Design review of a nanobody against an Acidobacteriota coiled coil protein

The starting design was a nanobody that sat with all three binding loops (CDRs) against the helices of its target, a coiled coil domain-containing protein from Acidobacteriota.

Target sequence: MFEKRKAYESNLEAQLAMWKADIDVLRAKAGRAEVSAKVQYDKTIDSLERTHAEAGQRLHSLQEAGDETWESLKTGTEKAWTELRDLFHHSRGKH

Starting nanobody: QVQLVESGGGLVQPGGSLRLSCAASGSIFDFSYMGWYRQAPGKQRELVAHISIARITNYADSVKGRFTISRDNAKNTVYLQMNSLKPEDTAVYYCNEHDILYFDFLGLGREPYGSWGQGTQVTVSS

Predicted structure:
């Protein structure tokens, strides 16, 4: 059972690392963009960084949780992660 | 809106190779994960390969070592190089674009939000 907890947390860590690498690439591209395009890039990147920070805080809480509370924190993390994903998707869809 | 057009499918013998291309249009290609999915008759669409903005790749176990995803952002194109093809690779292959936050870390098999191409048929037959 506990190997499943570690695997779950490791998968989230890998996702956060991938998001960080992608955000770094986007920030570098935004530094080279035309002024009119830069505003849109910066706005999107700021949202991604905020989402990344929130996801990281959730993962940290999971990693520190005792076994008794881990399941409830996992459930809350999944809900928050889904809500953040849907918010970002709706923002893109409106443009 | 992102529009996606796949090409490069066809009929090949086992052990053969194909290169699929997916031309993307629209201003959000720089912010997109790109991926290839496939669907055989009577089966659910499944992930084949993903490539991130930083070119981090992820493959289905069944294609690791045989397939390679790559992207050329200057051409707004993503590729799937398919080597050592097998009859079980026969499917319609779909290109997908989705945002960075999608990844289904729960393993629930939900399809990503975003844009899909029309598909290109790959048939591997002896």
């Amino acid at each position: 059972m506990f190997e499943k907890r570690k695997a779950y947390e490791s998968n989230l860590e890998a996702q956060l690392a991938m998001w960080k690498a992608d955000i770094d690439v986007l920030r570098a591209k935004a530094g080279r963009a035309e002024v009119s395009a830069k505003v849109q890039y910066d706005k999107t990147i700021d949202s991604l960084e905020r989402t990344h920070a929130e996801a990281g805080q959730r993962l940290h809480s999971l990693q520190e949780a005792g076994d008794e509370t881990w399941e409830s924190l996992k459930t809350g993390t999944e809900k928050a992660w889904t809500e953040l994903r849907d918010l970002f998707h709706h923002s893109r869809g409106k443009h | 809106q992102v529009q996606l057009v796949e090409s490069g499918g066809g009929l090949v013998q086992p052990g053969g190779s194909l290169r699929l291309s997916c031309a993307a249009s629209g201003s959000i290609f720089d912010f997109s994960y790109m991926g290839w999915y496939r669907q055989a008759p009577g089966k659910q669409r499944e992930l084949v390969a993903h490539i991130s903005i930083a070119r981090i790749t992820n493959y289905a176990d069944s294609v690791k070592g045989r397939f390679t995803i790559s992207r050329d952002n200057a051409k707004n194109t993503v590729y799937l190089q398919m080597n050592s093809l097998k009859p079980e690779d026969t499917a319609v292959y779909y290109c997908n674009e989705h945002d960075i936050l999608y990844f289904d870390f729960l393993g629930l098999g939900r399809e990503p939000y975003g844009s899909w191409g029309q598909g290109t048929q790959v048939t591997v037959s002896s």

Numbering runs sequentially along each chain and follows no antibody scheme. CDR1 lay against target Leu26, Lys29 and Tyr41, CDR2 gathered around target Met18 and Asp22, and CDR3 covered a hydrophobic surface including target Trp19, Trp81 and Phe88. All structures and outcomes here are model predictions, so experiments might show otherwise.

The first variant put leucine in place of Tyr113, a CDR3 residue that touched target Arg85 and His89 and hydrogen-bonded to Asp86. With this mutation, the binder was predicted to grip better, and it became the baseline. Leucine kept only the Arg85 contact, while binder Leu101 lost its own, so the contacts did not explain the gain.

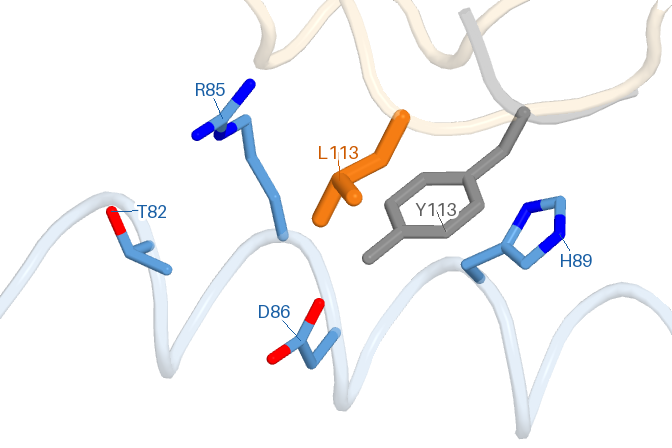
Leucine in place of Tyr113 near target Arg85, Asp86 and His89, with the old side chain gray, the new one orange and target residues blue. The close-ups each come from a single predicted structure, whose polar contacts are dashed; some don't hold up in repeat predictions, and the text doesn't count them.

Next came leucine in place of Glu97, which formed a salt bridge with target Arg92, and threonine in place of Phe103, which touched target Leu12, Gln15 and Trp81. Adding the pair was expected to weaken binding. No reliable pose emerged, and either the lost charge or the lost ring could have been responsible.

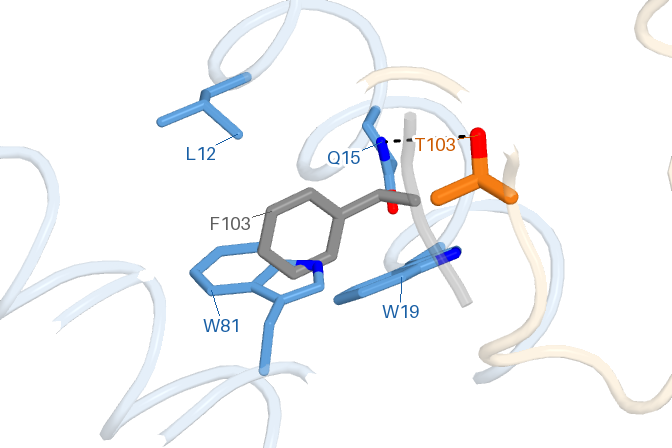
Threonine in place of Phe103, with target Leu12, Gln15 and Trp81.

Threonine in place of Ser52 was combined with proline in place of Ile100. The serine touched target Met18 and hydrogen-bonded to Asp22; the isoleucine met target Trp19, Asp22 and Leu48. The computed verdict was greatly improved binding, and both mutations joined the baseline. Thr52 kept only the Met18 contact, while Pro100 rested on Leu48 and made a backbone hydrogen bond to Trp19. Proline may have stiffened CDR3 in a suitable shape, though neither mutation was tested alone.

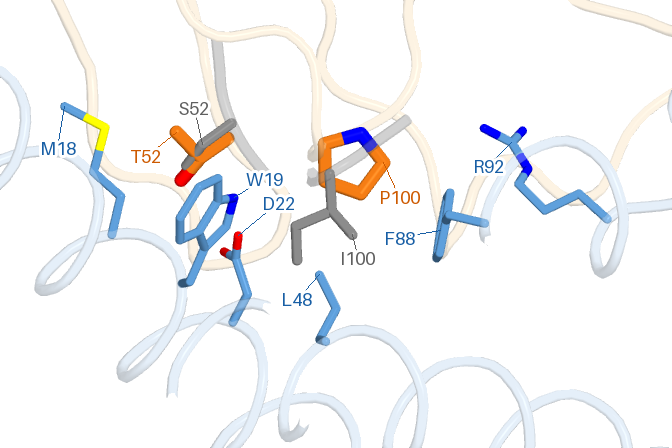
Proline in place of Ile100 and threonine in place of Ser52, with target Met18, Trp19, Asp22 and Leu48.

Threonine in place of Phe103 was then tried alone, removing a ring that now touched target Asn11, Leu12 and Gln15. The modelled grip was about the same, and the baseline stood. A new hydrogen bond to Gln15 perhaps offset the lost packing. This cast suspicion on Leu97 in the earlier pair, although the baseline had since changed.

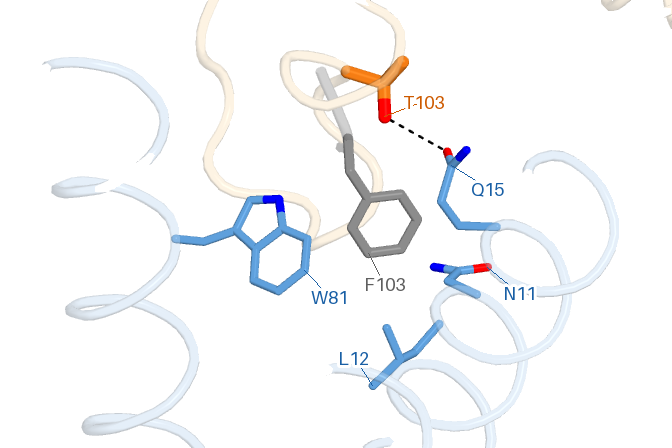
Threonine in place of Phe103, with target Asn11, Leu12 and Gln15.

Another variant carried valine in place of Pro100, the partner of target Trp19 and Leu48, and isoleucine in place of Leu106, which grazed target Tyr8 and Asn11. Adding them was predicted to make binding far weaker. Val100 touched target Leu48 and Phe88 but lacked the Trp19 hydrogen bond, and Ile106 found no lasting contact. Losing proline's backbone constraint was one plausible cause.

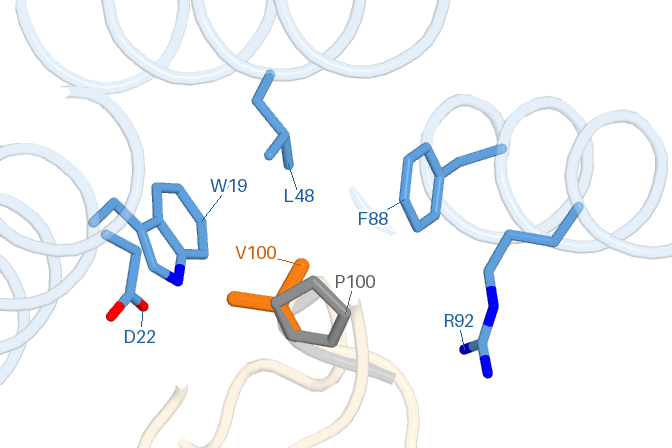
Valine in place of Pro100, with target Trp19, Leu48 and Phe88.

Isoleucine in place of Phe31 came with lysine in place of Asp99. The phenylalanine lay among target Leu26, Gln40, Tyr41 and Thr44; the aspartate touched target Phe88 and hydrogen-bonded to His89. The predicted verdict was essentially unchanged binding, and neither was kept. In a shifted pose, Ile31 retained Tyr41 and Thr44, Lys99 only brushed Phe88, and binder Glu97 lost its salt bridge. New packing by binder Asp30, Tyr102 and Phe105 may have compensated.

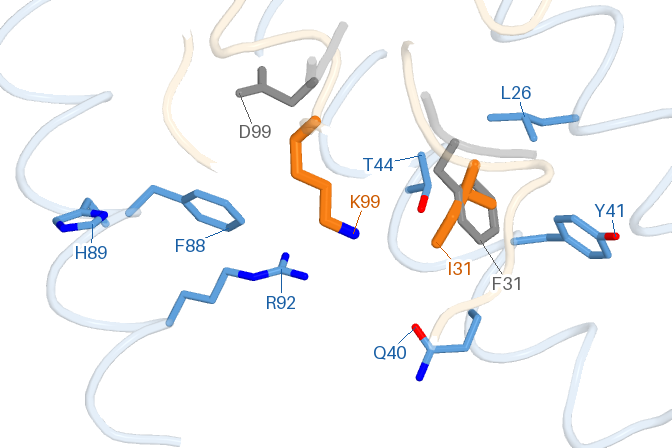
Isoleucine in place of Phe31 and lysine in place of Asp99, with target Tyr41, Thr44, Phe88 and His89.

Arginine went in place of Leu101, which touched target Trp19, Leu48, Thr51 and Phe88 and made a backbone hydrogen bond to Trp81. With arginine, the binder was computed to grip about the same, so leucine stayed. Arg101 lay against Thr51 and hydrogen-bonded to target Ser47, suggesting that a long side chain could reach the polar rim of this hydrophobic patch.

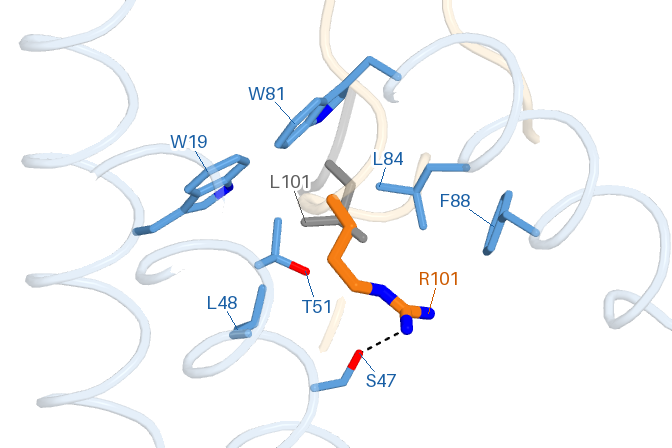
Arginine in place of Leu101, with target Trp19, Ser47 and Thr51.

Leucine was put in place of both Ile28, which grazed target Gln40, and Ile53, which rested on target Asp22 and Leu26. Adding the two was expected to make binding weaker. The pose moved, with Leu28 reaching target His90, Leu53 adding target Phe88, and binder Ile56 leaving target Met18. The different side-chain branching may have disturbed the fit.

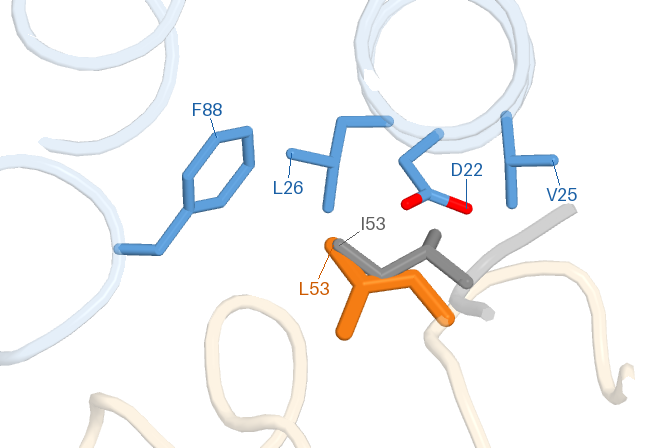
Leucine in place of Ile53, with target Asp22, Leu26 and Phe88.

Tryptophan in place of Tyr33, a hydrogen-bond partner of target Asp22, was paired with leucine in place of Phe103, beside target Asn11, Leu12 and Gln15. The modelled verdict was reduced binding. Trp33 kept the hydrogen bond and added target Met18, but Leu103 held only Gln15, and binder Leu101 lost target Leu48. Poorer CDR3 packing was a possible cause.

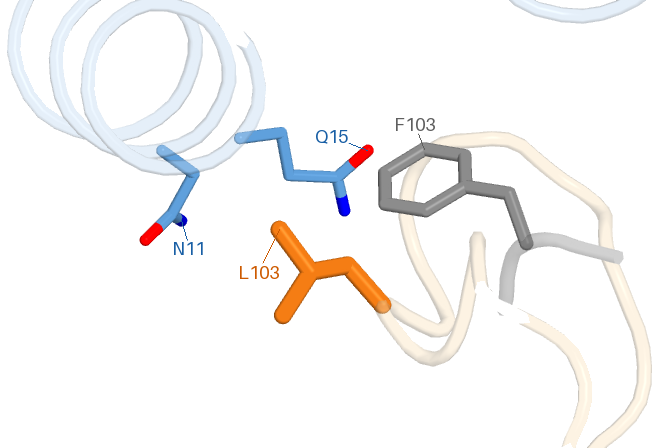
Leucine in place of Phe103 near target Asn11 and Gln15, with the old binder laid onto the new pose.

Leucine in place of Phe103 was also tried alone, starting from those same contacts. With it, the predicted grip was worse. Leu103 touched target Gln15, Trp19 and Trp81, and binder Leu101 again lost target Leu48. Since threonine had been tolerated, the trouble probably lay in how leucine rearranged nearby packing more than in the missing ring.

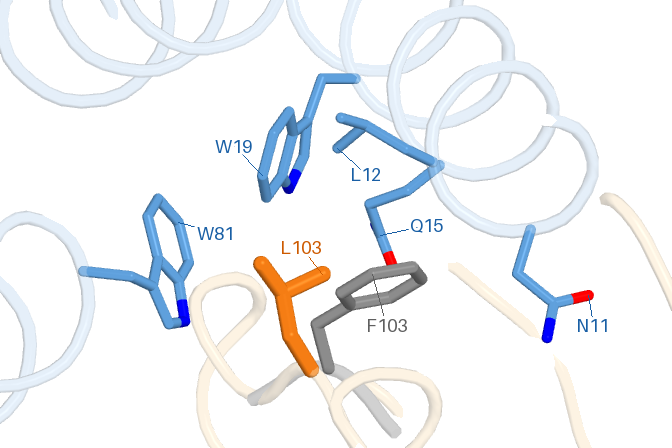
Leucine in place of Phe103, with target Gln15, Trp19 and Trp81.

Asparagine in place of Ala54 came with threonine in place of Gly107. The alanine touched target Ala21 and hydrogen-bonded through its backbone to Asp22; the glycine skimmed target Asn11. Adding both was predicted to weaken binding greatly. The binder could not be placed with confidence, though crowding at either formerly small residue was conceivable.

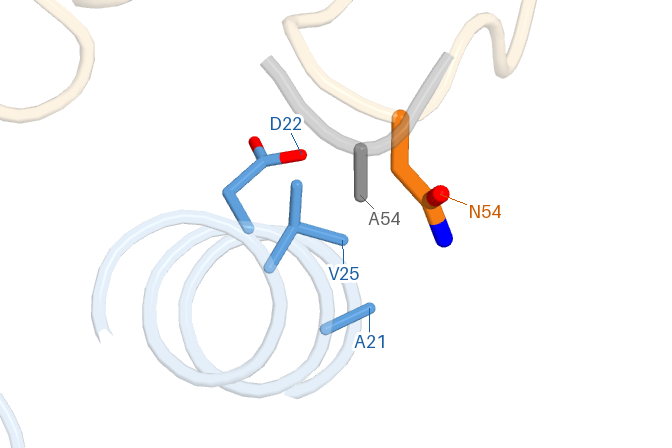
Asparagine in place of Ala54, with target Ala21, Asp22 and Val25.

Threonine in place of Ile53, beside target Asp22 and Leu26, was combined with tyrosine in place of Leu101, on the patch around target Trp19 and Phe88. The computed verdict was greatly reduced binding, with no dependable pose. Threonine offered less hydrophobic surface, and a rigid ring may not have fitted where flexible arginine had, but the effects could not be separated.

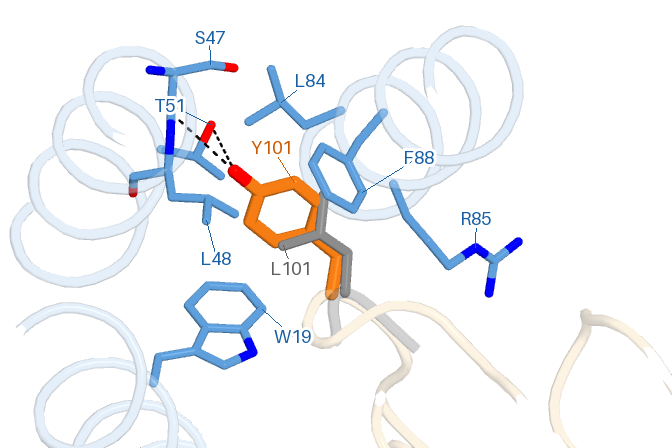
Tyrosine in place of Leu101, with target Trp19, Leu48, Thr51 and Phe88.

Arginine went in place of Ala54, next to target Ala21 and Asp22, and leucine in place of Pro100, next to target Trp19 and Leu48. With these, the modelled grip was far worse, even though Arg54 formed a salt bridge with Asp22 and Leu100 kept proline's contacts. Binder Ile56 lost target Met18, and CDR1 contacts changed. Added bulk or a looser CDR3 may have outweighed the new charge pair.

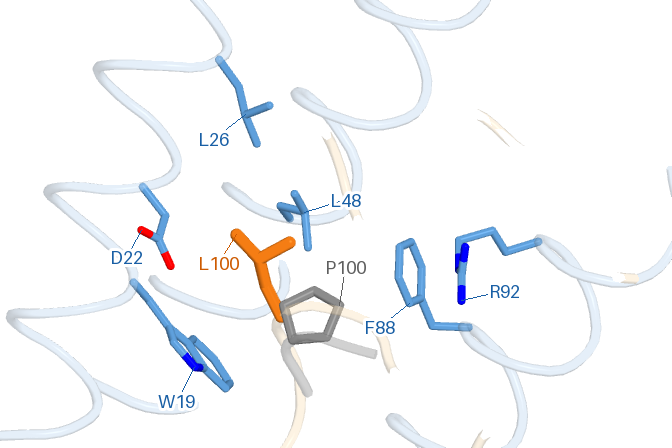
Leucine in place of Pro100, with target Trp19, Asp22 and Leu48.

Proline in place of Asp99, which met target Phe88 and His89, was paired with glutamate in place of Pro100, which met target Trp19 and Leu48. Adding them was expected to make binding far weaker. No trustworthy pose resulted. Moving the proline could have reshaped the loop, and glutamate would have brought charge to a largely hydrophobic spot.

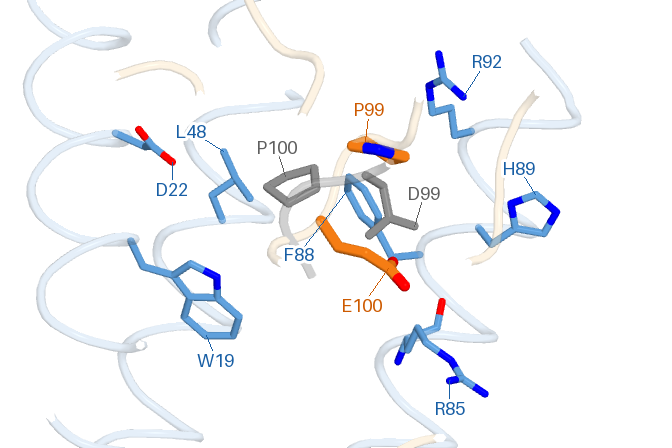
Proline in place of Asp99 and glutamate in place of Pro100, with target Trp19, Leu48, Phe88 and His89.

Arginine in place of Thr52, which touched target Met18, came with tryptophan in place of Phe103, which touched target Asn11, Leu12 and Gln15. The predicted verdict was reduced binding. Arg52 gained a salt bridge to target Asp22 and a hydrogen bond to the Met18 backbone, but Trp103 scarcely reached Gln15, and binder Leu101 lost target Leu48. The larger ring may have unsettled CDR3.

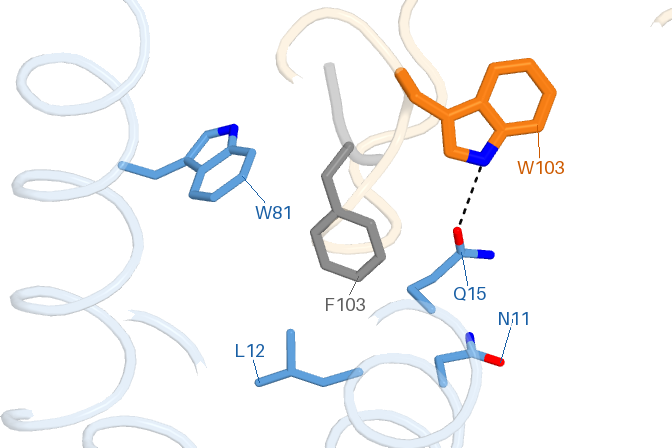
Tryptophan in place of Phe103, with target Asn11, Leu12 and Gln15.

Leucine went in place of Phe31, among target Leu26, Gln40, Tyr41 and Thr44, and isoleucine in place of Ser32, which grazed target Arg92. With both, the binder was predicted to grip better, and it became the baseline. Leu31 kept the ring's partners and added a backbone hydrogen bond to Arg92, while Ile32 remained peripheral. Binder Asp99 gained a salt bridge with target Arg85, although binder Pro100 and Leu101 left target Leu48. The benefit may have come from small adjustments across the loops and could not be assigned to either mutation.

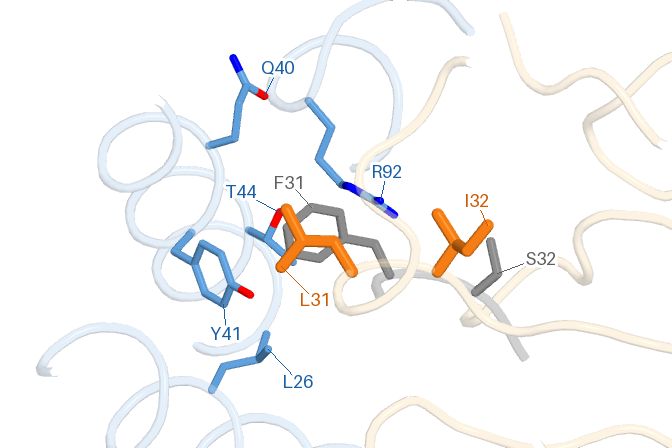
Leucine in place of Phe31 and isoleucine in place of Ser32, with target Leu26, Tyr41 and Arg92.

Leucine in place of Asp30 was combined with valine in place of Leu108. The aspartate formed a salt bridge with target Lys29 and a hydrogen bond to Tyr41; Leu108 rested on target Trp81. Adding these was computed to make binding far weaker. The pose shifted, putting Leu30 against target Leu26, Thr44 and His90 and leaving Val108 just brushing target Arg85. The aspartate's polar contacts may have been holding CDR1 in register, though the lost Trp81 contact could also have mattered.

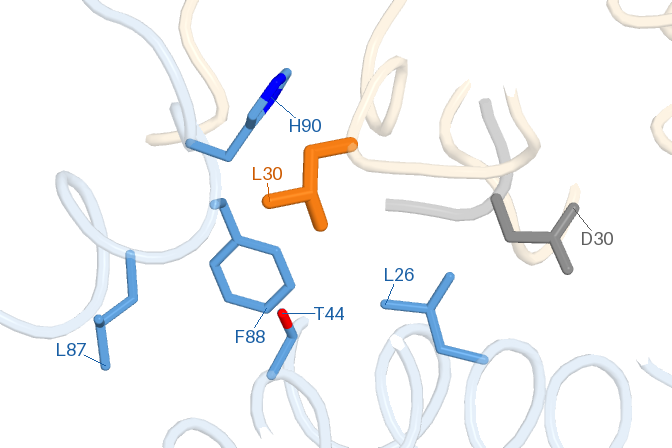
Leucine in place of Asp30 near target Leu26, Thr44 and His90, with the old binder laid onto the new pose.

The best design overall carried the new residues Leu31, Ile32, Thr52, Pro100 and Leu113. Its interface was modelled with confidence, and it was predicted to bind far better than the start.

Final nanobody: QVQLVESGGGLVQPGGSLRLSCAASGSIFDLIYMGWYRQAPGKQRELVAHITIARITNYADSVKGRFTISRDNAKNTVYLQMNSLKPEDTAVYYCNEHDPLYFDFLGLGREPLGSWGQGTQVTVSS

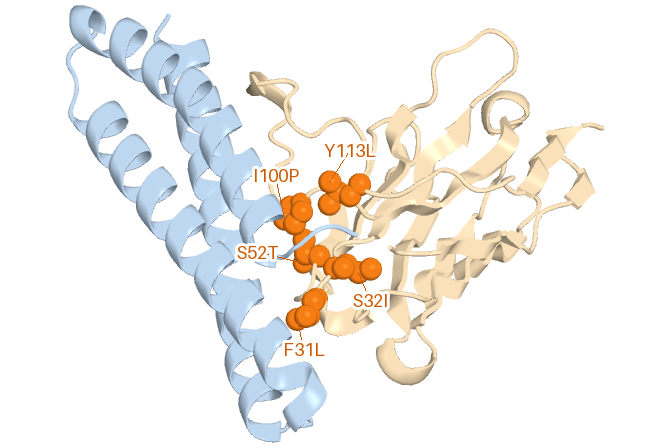
The final complex, with the target pale blue, the binder pale orange and side chains that differ from the start as orange spheres.

The predictions favored a binder with an acidic residue at 30 facing target Lys29 and Tyr41, and a hydrophobic one at 31 against target Leu26 and Thr44. Around target Asp22, they favored hydrogen bonds from binder Tyr33 and the backbones of Ile53 and a small Ala54. In CDR3, they favored proline at 100 beside target Trp19, with hydrophobic residues at 101, 103, 105, 106 and 108 covering the surface around target Tyr8, Trp81 and Phe88. Arginine at 101 and threonine at 103 were tolerated, and leucine was preferred to tyrosine at 113.

The predictions argued against leucine at binder position 103. They also disfavored replacing the binder's Pro100, Asp30 or Ile53, enlarging Ala54, or putting leucine at 97, although those warnings all rested on paired mutations. Neither variant that gave CDR2 a salt bridge to target Asp22 improved predicted binding, so preserving the fit of the loops appeared to matter more than adding a charge pair.